Student: What is the target, and where does the binder sit on it?

Tutor: It is MLP-like protein 328 (MLP328) from Arabidopsis thaliana. The binder, an antibody Fv, lies across several strands and the neighboring helices and loop. Every structure here is computed, and each outcome is inferred from a prediction model's score for the interface, not measured.

Student: Here are the sequences, numbered sequentially along each chain rather than by an antibody scheme.

Target: MATSGTYVTEVPLKGSAEKHYKRWRSENHLFPDAIGHHIQGVTIHDGEWDSHGAIKIWNYTCDGKPEVFKERREIDDENMAVTFRGLEGHVMEQLKVYDVIFQFIQKSPDDIICKITMIWEKQNDDMPEPSNYMKFVKSLAADMDDHVLKA

Starting design: VH: EVQLVQSGAEVKKPGSSVKVSCKASGGTFSSYAIGWVRQAPGQGLEWMGGIIPIFGTADYAQKFQGRVTITADESTTTAYMELSGLTSDDTAVYYCARDYGWSRYGMDVWGQGTTVTVSS VL: EIVLTQSPDFQSVTPKEKVTITCRASQSIGSSLHWYQQKPDQPPKLLIKYASQSFSGVPSRFSGSGSGTDFTLTINGLEAEDAGTYYCHQSSSLPYTFGPGTKVDIK

Predicted starting complex, target first:
Amino acid sequence: MATSGTYVTEVPLKGSAEKHYKRWRSENHLFPDAIGHHIQGVTIHDGEWDSHGAIKIWNYTCDGKPEVFKERREIDDENMAVTFRGLEGHVMEQLKVYDVIFQFIQKSPDDIICKITMIWEKQNDDMPEPSNYMKFVKSLAADMDDHVLKA
Amino acid sequence: EVQLVQSGAEVKKPGSSVKVSCKASGGTFSSYAIGWVRQAPGQGLEWMGGIIPIFGTADYAQKFQGRVTITADESTTTAYMELSGLTSDDTAVYYCARDYGWSRYGMDVWGQGTTVTVSS
Amino acid sequence: EIVLTQSPDFQSVTPKEKVTITCRASQSIGSSLHWYQQKPDQPPKLLIKYASQSFSGVPSRFSGSGSGTDFTLTINGLEAEDAGTYYCHQSSSLPYTFGPGTKVDIK
Repeated sequence: MATSGTYVTEVPLKGSAEKHYKRWRSENHLFPDAIGHHIQGVTIHDGEWDSHGAIKIWNYTCDGKPEVFKERREIDDENMAVTFRGLEGHVMEQLKVYDVIFQFIQKSPDDIICKITMIWEKQNDDMPEPSNYMKFVKSLAADMDDHVLKA
Repeated sequence: EVQLVQSGAEVKKPGSSVKVSCKASGGTFSSYAIGWVRQAPGQGLEWMGGIIPIFGTADYAQKFQGRVTITADESTTTAYMELSGLTSDDTAVYYCARDYGWSRYGMDVWGQGTTVTVSS
Repeated sequence: EIVLTQSPDFQSVTPKEKVTITCRASQSIGSSLHWYQQKPDQPPKLLIKYASQSFSGVPSRFSGSGSGTDFTLTINGLEAEDAGTYYCHQSSSLPYTFGPGTKVDIK
């Protein structure tokens, strides 16, 4: 069992990469309305909804368990990528490093890929690998697809 | 069912400190935010700060930064708010409240309130 | 810090009439706006969560609407027991903030 690693997956989505990117980059306040069974709340701890370096707190349900997570985001507009760097939360009791990168790539006029990269390190060797969290974030991207307006 | 029970009323002198407790029963203490809200006589509600017990750190409104300390003890399911450097302007009822479901559900459970009177 | 304003500050209303209270946020808060009722010498009680969702046990005469920066609490058919002060509260960003309150009295 690896003590650190990187998971990478691609989620096929529809519509505009720019609109999907904007949702994840700047419009997290819309998540509870769009995918409320996954995300029950998002609150700005520091900064603004669209600020590089902003800190946000997420209330979510993963595997039927309500959890809370604090992250600092990094914005890469050139690559349409946003990184959520784990600071605190239930996931940080399992992992000492938990960074999730969402990148939106336009493949054709109506088809895009959300490339999800998860960089992780366990708190100790007894902790499980974060495959459940990768499954969770894949579901967020897939389920958000229906709620993003097409360009 | 979650209930929040606060410590009793206090009379304090200017310059002293007060520490109010908020005992939670029912529910999962580590997953909820506990906020502190005060209300001066005849005035509105004022958010002072709050804590999510699993984070171990509190967040404060700017007005109270440096004078308030909010803590939580998971073993006793009790949150505390300590306010220092008291003046007569701090005479108020102090409430604790649970923010279940955070940002989506509001403060759905409130303590009974603790009256703090600061008199010279 | 997000500033909430409420209008009106005070309202004296004949029973059975409609009460409308507005709350305006200094920046967009989506639907993260909640309404509380407070009666004298009591803690606040949650009425409406997430702009428009009625909290458990709240009479159907209470409703909420709005999103973004403009929100409304409506009491459709005021009852004597509804006298009190009504507060809006945002949970979109820390620090949390409350509106200044709207006092509702019975004529």

What does light S to L at position 91 do?

Tutor: It is predicted to be neutral, so the starting design stays. The backbone of light S91 hydrogen-bonds to target T43, whereas leucine only grazes that residue. Light Y50 also loses its hydrogen bond to target D33, yet neither loss registers in the outcome.

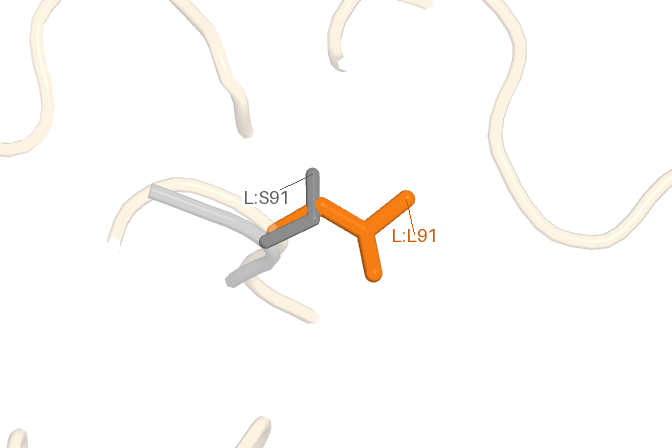
Light S to L at position 91 has no target residue near enough to draw; close-ups show old side chains in gray, new ones in orange and target residues in blue. Only one of the repeated predictions is pictured each time, with dashes for its possible hydrogen bonds; the text follows the consensus of the predictions, so the two can differ.

Student: And heavy G to W at position 101 with R to T at 104?

Tutor: This mutant is also neutral by the score and is not kept. Tryptophan adds packing against target Q40 and P66. Threonine trades arginine's bond to the target P32 backbone for bonds to Q40, G41 and N59. However, heavy F55 and W102 both leave target I57, so gains and losses may cancel.

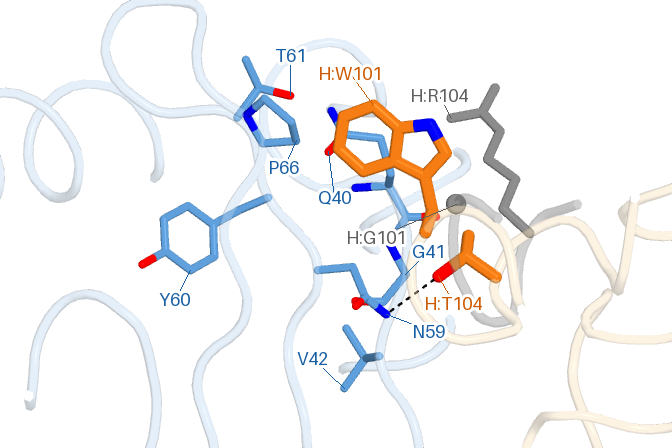
Heavy G to W at position 101 and R to T at 104, with target Q40, G41, N59 and P66.

Student: What about heavy Y to G at position 100 and G to W at 101, plus light S to Y at 32?

Tutor: The combination is predicted to be deleterious and is dropped. The original residues hardly engage the target, and the mutant cannot be placed reliably, so contacts do not explain the decline.

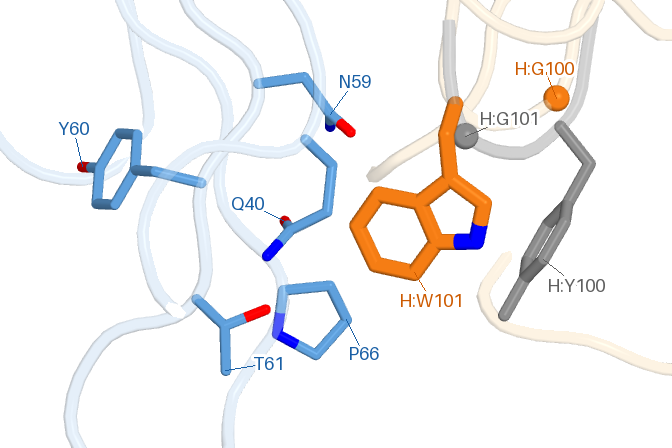
Heavy Y to G at position 100 and G to W at 101, with target Q40, N59 and P66.

Student: Suppose light S to Y at position 32 comes with heavy G to Y at 101 and W to G at 102?

Tutor: That mutant is superior by the score and becomes the best design so far. Heavy Y101 rests on target T43 and I57, the latter previously covered by heavy W102, while heavy G102 bonds backbone to backbone with target V42. Light Y32, unlike the serine, reaches the target, lying against H29 and bonding to the H29 and V42 backbones. Glycine may let the heavy CDR3 loop approach the strand, but no replacement can be credited alone.

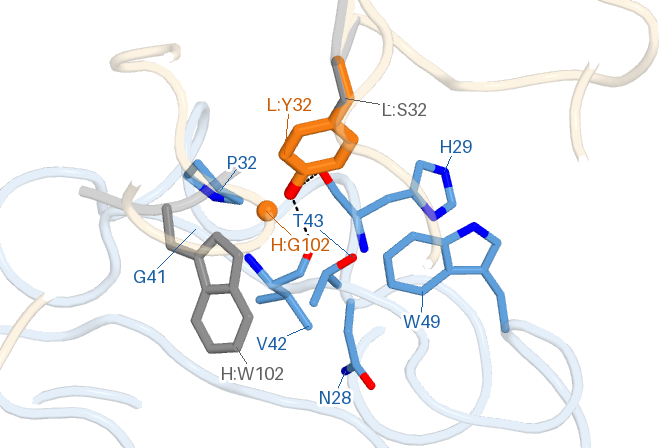
Heavy W to G at position 102 and light S to Y at 32, with the old binder overlaid on the new pose near target H29, V42 and T43.

Student: From there, what does heavy S to W at position 103 do?

Tutor: It is predicted to be strongly deleterious, so serine stays. Heavy S103 only brushes target Q40 and G41, and the mutant has no dependable placement. Perhaps the loop, with its present neighbors, cannot accommodate so large a ring.

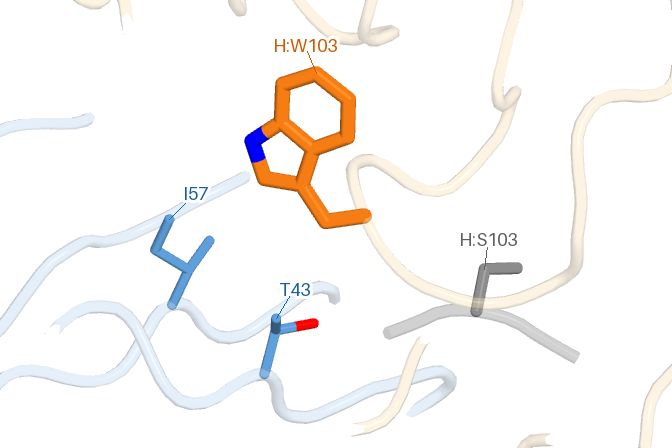
Heavy S to W at position 103, with the old binder overlaid on the new pose near target T43 and I57.

Student: What if that replacement accompanies heavy Y to S at position 100 and R to P at 104?

Tutor: Then the prediction is neutral, and the best design so far is unchanged. Heavy W103 lies on target T43 and I57, while heavy Y101 moves to target Q40 and P66. Proline packs against target G41 and V42 but lacks arginine's hydrogen bonds, and heavy S100 makes no lasting contact. The smaller neighbors seem to make room for tryptophan.

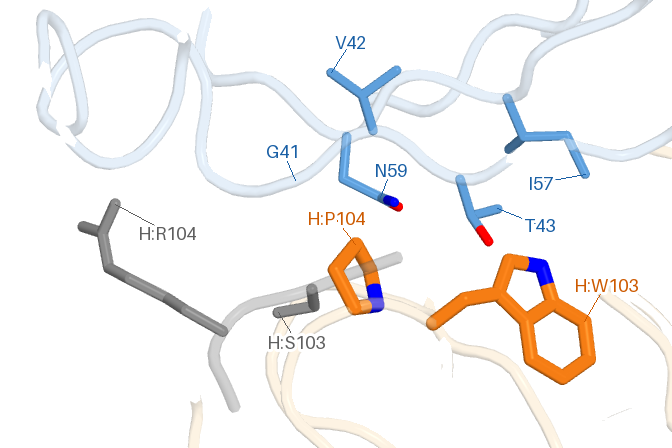
Heavy S to W at position 103 and R to P at 104, with the old binder overlaid on the new pose near target G41, V42, T43 and I57.

Student: How does light S to M at position 92 fare?

Tutor: It scores about level and is not carried forward. The backbone bond to target T43 survives, but the one to I44 goes. Methionine adds no packing of its own, and contacts elsewhere are both gained and lost.

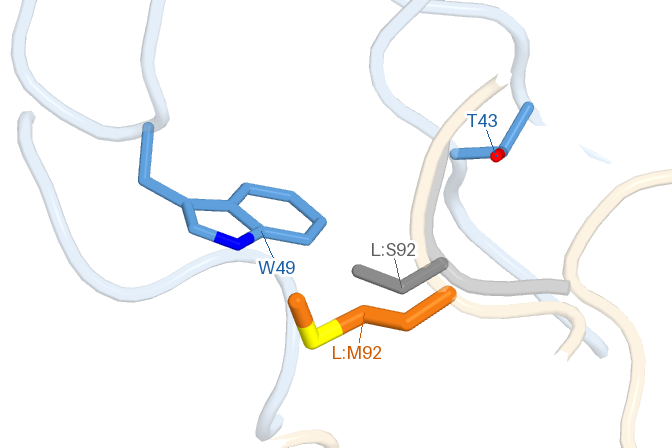
Light S to M at position 92, with target T43 and W49.

Student: And heavy Y to W at position 101, R to T at 104 and V to I at 109?

Tutor: By the score this mutant is inferior, so it is set aside. Heavy W101 sits against target Q40 instead of T43 and I57. Heavy T104 still bonds to the target backbone, and position 109 remains out of contact. Losing the bonds from heavy G102 to target V42 and light Y50 to target D33 may contribute, though a neutral mutant loses both too.

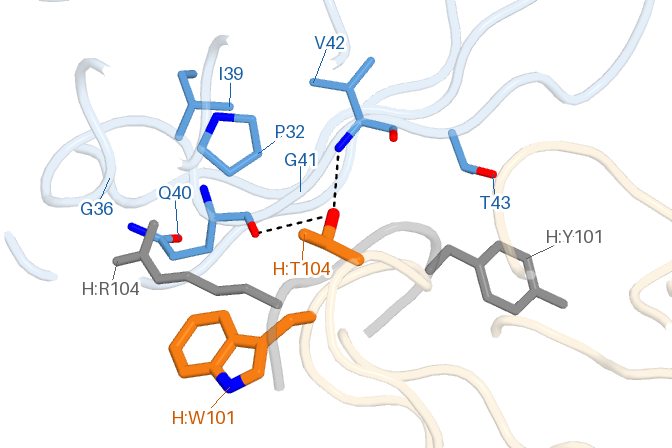
Heavy Y to W at position 101 and R to T at 104, with target P32, Q40, V42 and T43.

Student: What happens with heavy S to R at position 30 and light S to R at 31?

Tutor: The pair is predicted to be beneficial, and both join the best design so far. Where the serines made little or no contact, heavy R30 forms a salt bridge with target E93, and light R31 forms one with target D33. Long, positive side chains plausibly suit these acidic helix residues, although their separate contributions are unknown.

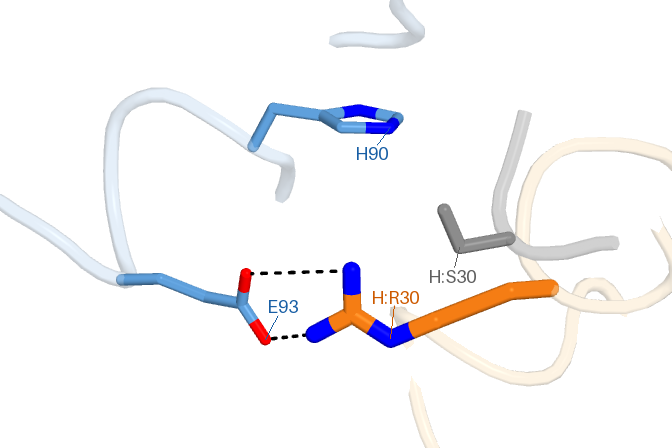
Heavy S to R at position 30, with target H90 and E93.

Student: With those in place, what about heavy S to W at position 103 alone?

Tutor: It is again far inferior by the score and is discarded. Serine's glancing contacts with target Q40, G41 and N59 give way to a complex too uncertain to interpret. The added salt bridges apparently do not offset the difficulty.

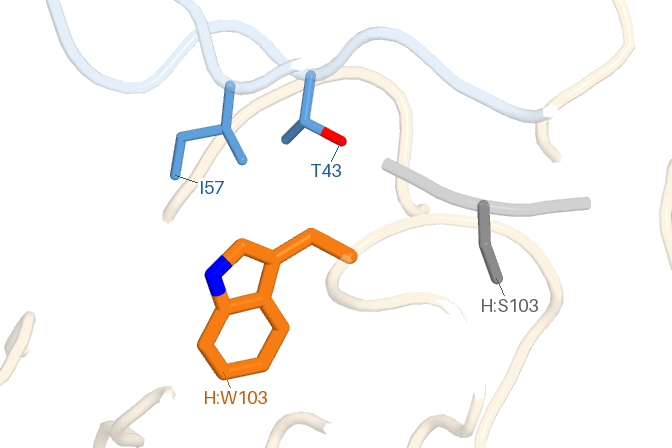
Heavy S to W at position 103, with the old binder superimposed on the new pose beside target T43 and I57.

Student: What of light G to S at position 30 and S to R at 93?

Tutor: This mutant is superior by the score, and both replacements are kept. Light R93 preserves serine's packing against target I44, and adds a salt bridge to E48 and hydrogen bonds to T43 and the G47 backbone. Light position 30 only skims target H29 either way. The contacts point toward arginine, but no mutant isolates it.

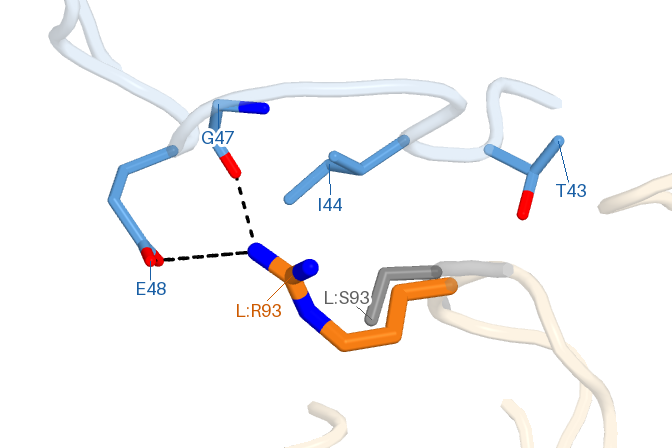
Light S to R at position 93, with target T43, I44, G47 and E48.

Student: How about heavy S to L at position 31, I to H at 54, G to V at 102 and S to T at 103, with light S to L at 91?

Tutor: A strongly deleterious effect is predicted, and none is retained. Beforehand, heavy S31 bonds to target P66 and H90, heavy I54 covers target V68, G89 and H90, and heavy G102 pairs with the target V42 backbone. The replacements may disrupt these contacts, but without a trustworthy structure the cause stays open.

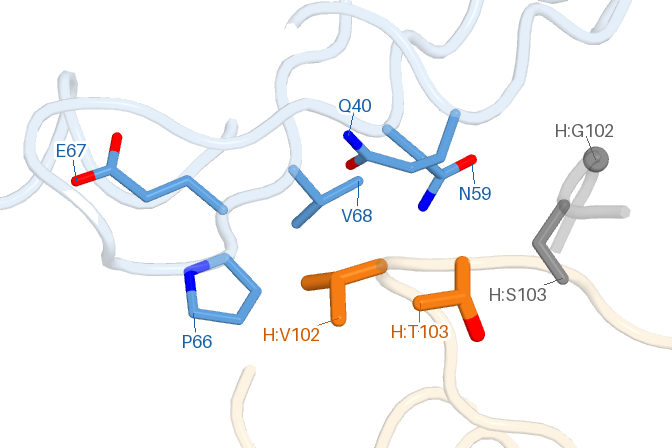
Heavy G to V at position 102 and S to T at 103, with the old binder overlaid on the new pose near target Q40, N59 and V68.

Student: And heavy I to V at position 52, D to W at 59 and Y to H at 100, with light Y to F at 50?

Tutor: That set is inferior by the score and is left behind. The shorter valine nearly loses target V68. Phenylalanine still touches target D33 but has no hydroxyl to bond with it. Heavy W59 keeps a bond to target H45 and adds packing, and the heavy H100 backbone bonds to target N59, but the losses seem to outweigh these gains.

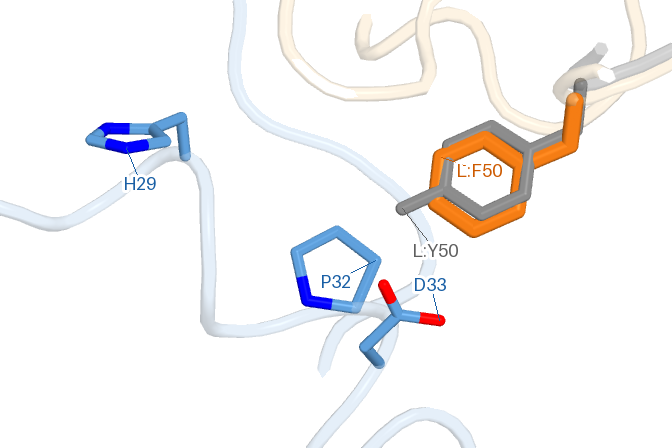
Light Y to F at position 50, with target H29, P32 and D33.

Student: What about heavy G to W at position 50, D to Y at 99, Y to S at 100, S to W at 103 and R to S at 104?

Tutor: Together they are predicted to be beneficial and are carried forward. Heavy W103 spreads over target T43, I57, W58, N59 and V68, far beyond serine's reach, as heavy Y101 shifts to target Q40 and P66. Heavy S104 gives up arginine's hydrogen bonds, heavy W50 makes only faint contact, and heavy Y99 and S100 make no steady contact. Both mutants that tolerate W103 have smaller residues at heavy 100 and 104, suggesting that the ring needs a reshaped loop.

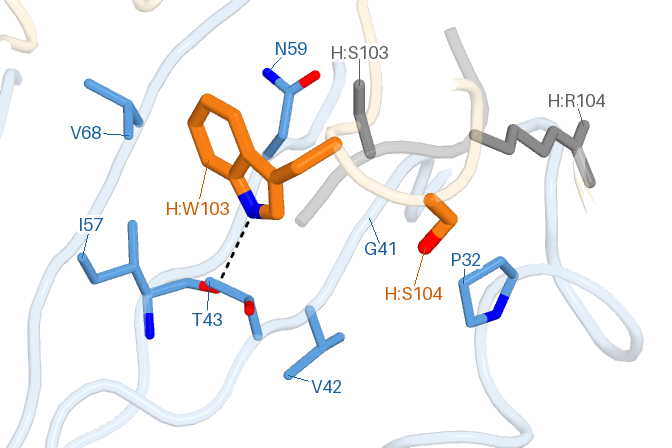
Heavy S to W at position 103 and R to S at 104, with target P32, T43, I57, N59 and V68.

Student: Which design is best overall?

Tutor: That last mutant, which is far superior to the start by the score and has a confidently predicted interface.

Final design: VH: EVQLVQSGAEVKKPGSSVKVSCKASGGTFRSYAIGWVRQAPGQGLEWMGWIIPIFGTADYAQKFQGRVTITADESTTTAYMELSGLTSDDTAVYYCARYSYGWSYGMDVWGQGTTVTVSS VL: EIVLTQSPDFQSVTPKEKVTITCRASQSISRYLHWYQQKPDQPPKLLIKYASQSFSGVPSRFSGSGSGTDFTLTINGLEAEDAGTYYCHQSSRLPYTFGPGTKVDIK

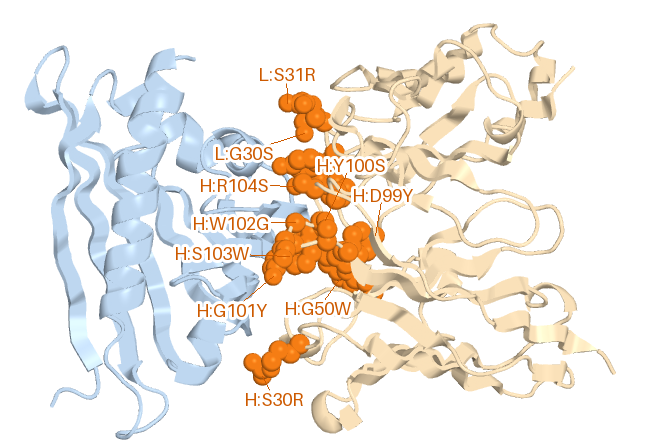
The whole final complex, with the target pale blue, the binder pale orange and side chains that differ from the start as orange spheres.

Student: So what does this target want from a binder?

Tutor: The predictions favor aromatic and aliphatic packing around target I57 and V68, supplied by heavy I52, F55 and W103, with heavy I54 and Y101 covering adjoining surface. They favor arginines at heavy 30, light 31 and light 93, facing target E93, D33 and E48 respectively. Tyrosines suit light 32 and 50, where they both pack and hydrogen-bond to target H29 and D33, while the light CDR3 backbone holds target T43 and I44.

They disfavor heavy W103 while heavy Y100 and R104 remain. Less certainly, since these replacements come in groups, they argue against shortening heavy I52, enlarging heavy G102 or removing the hydroxyl of light Y50.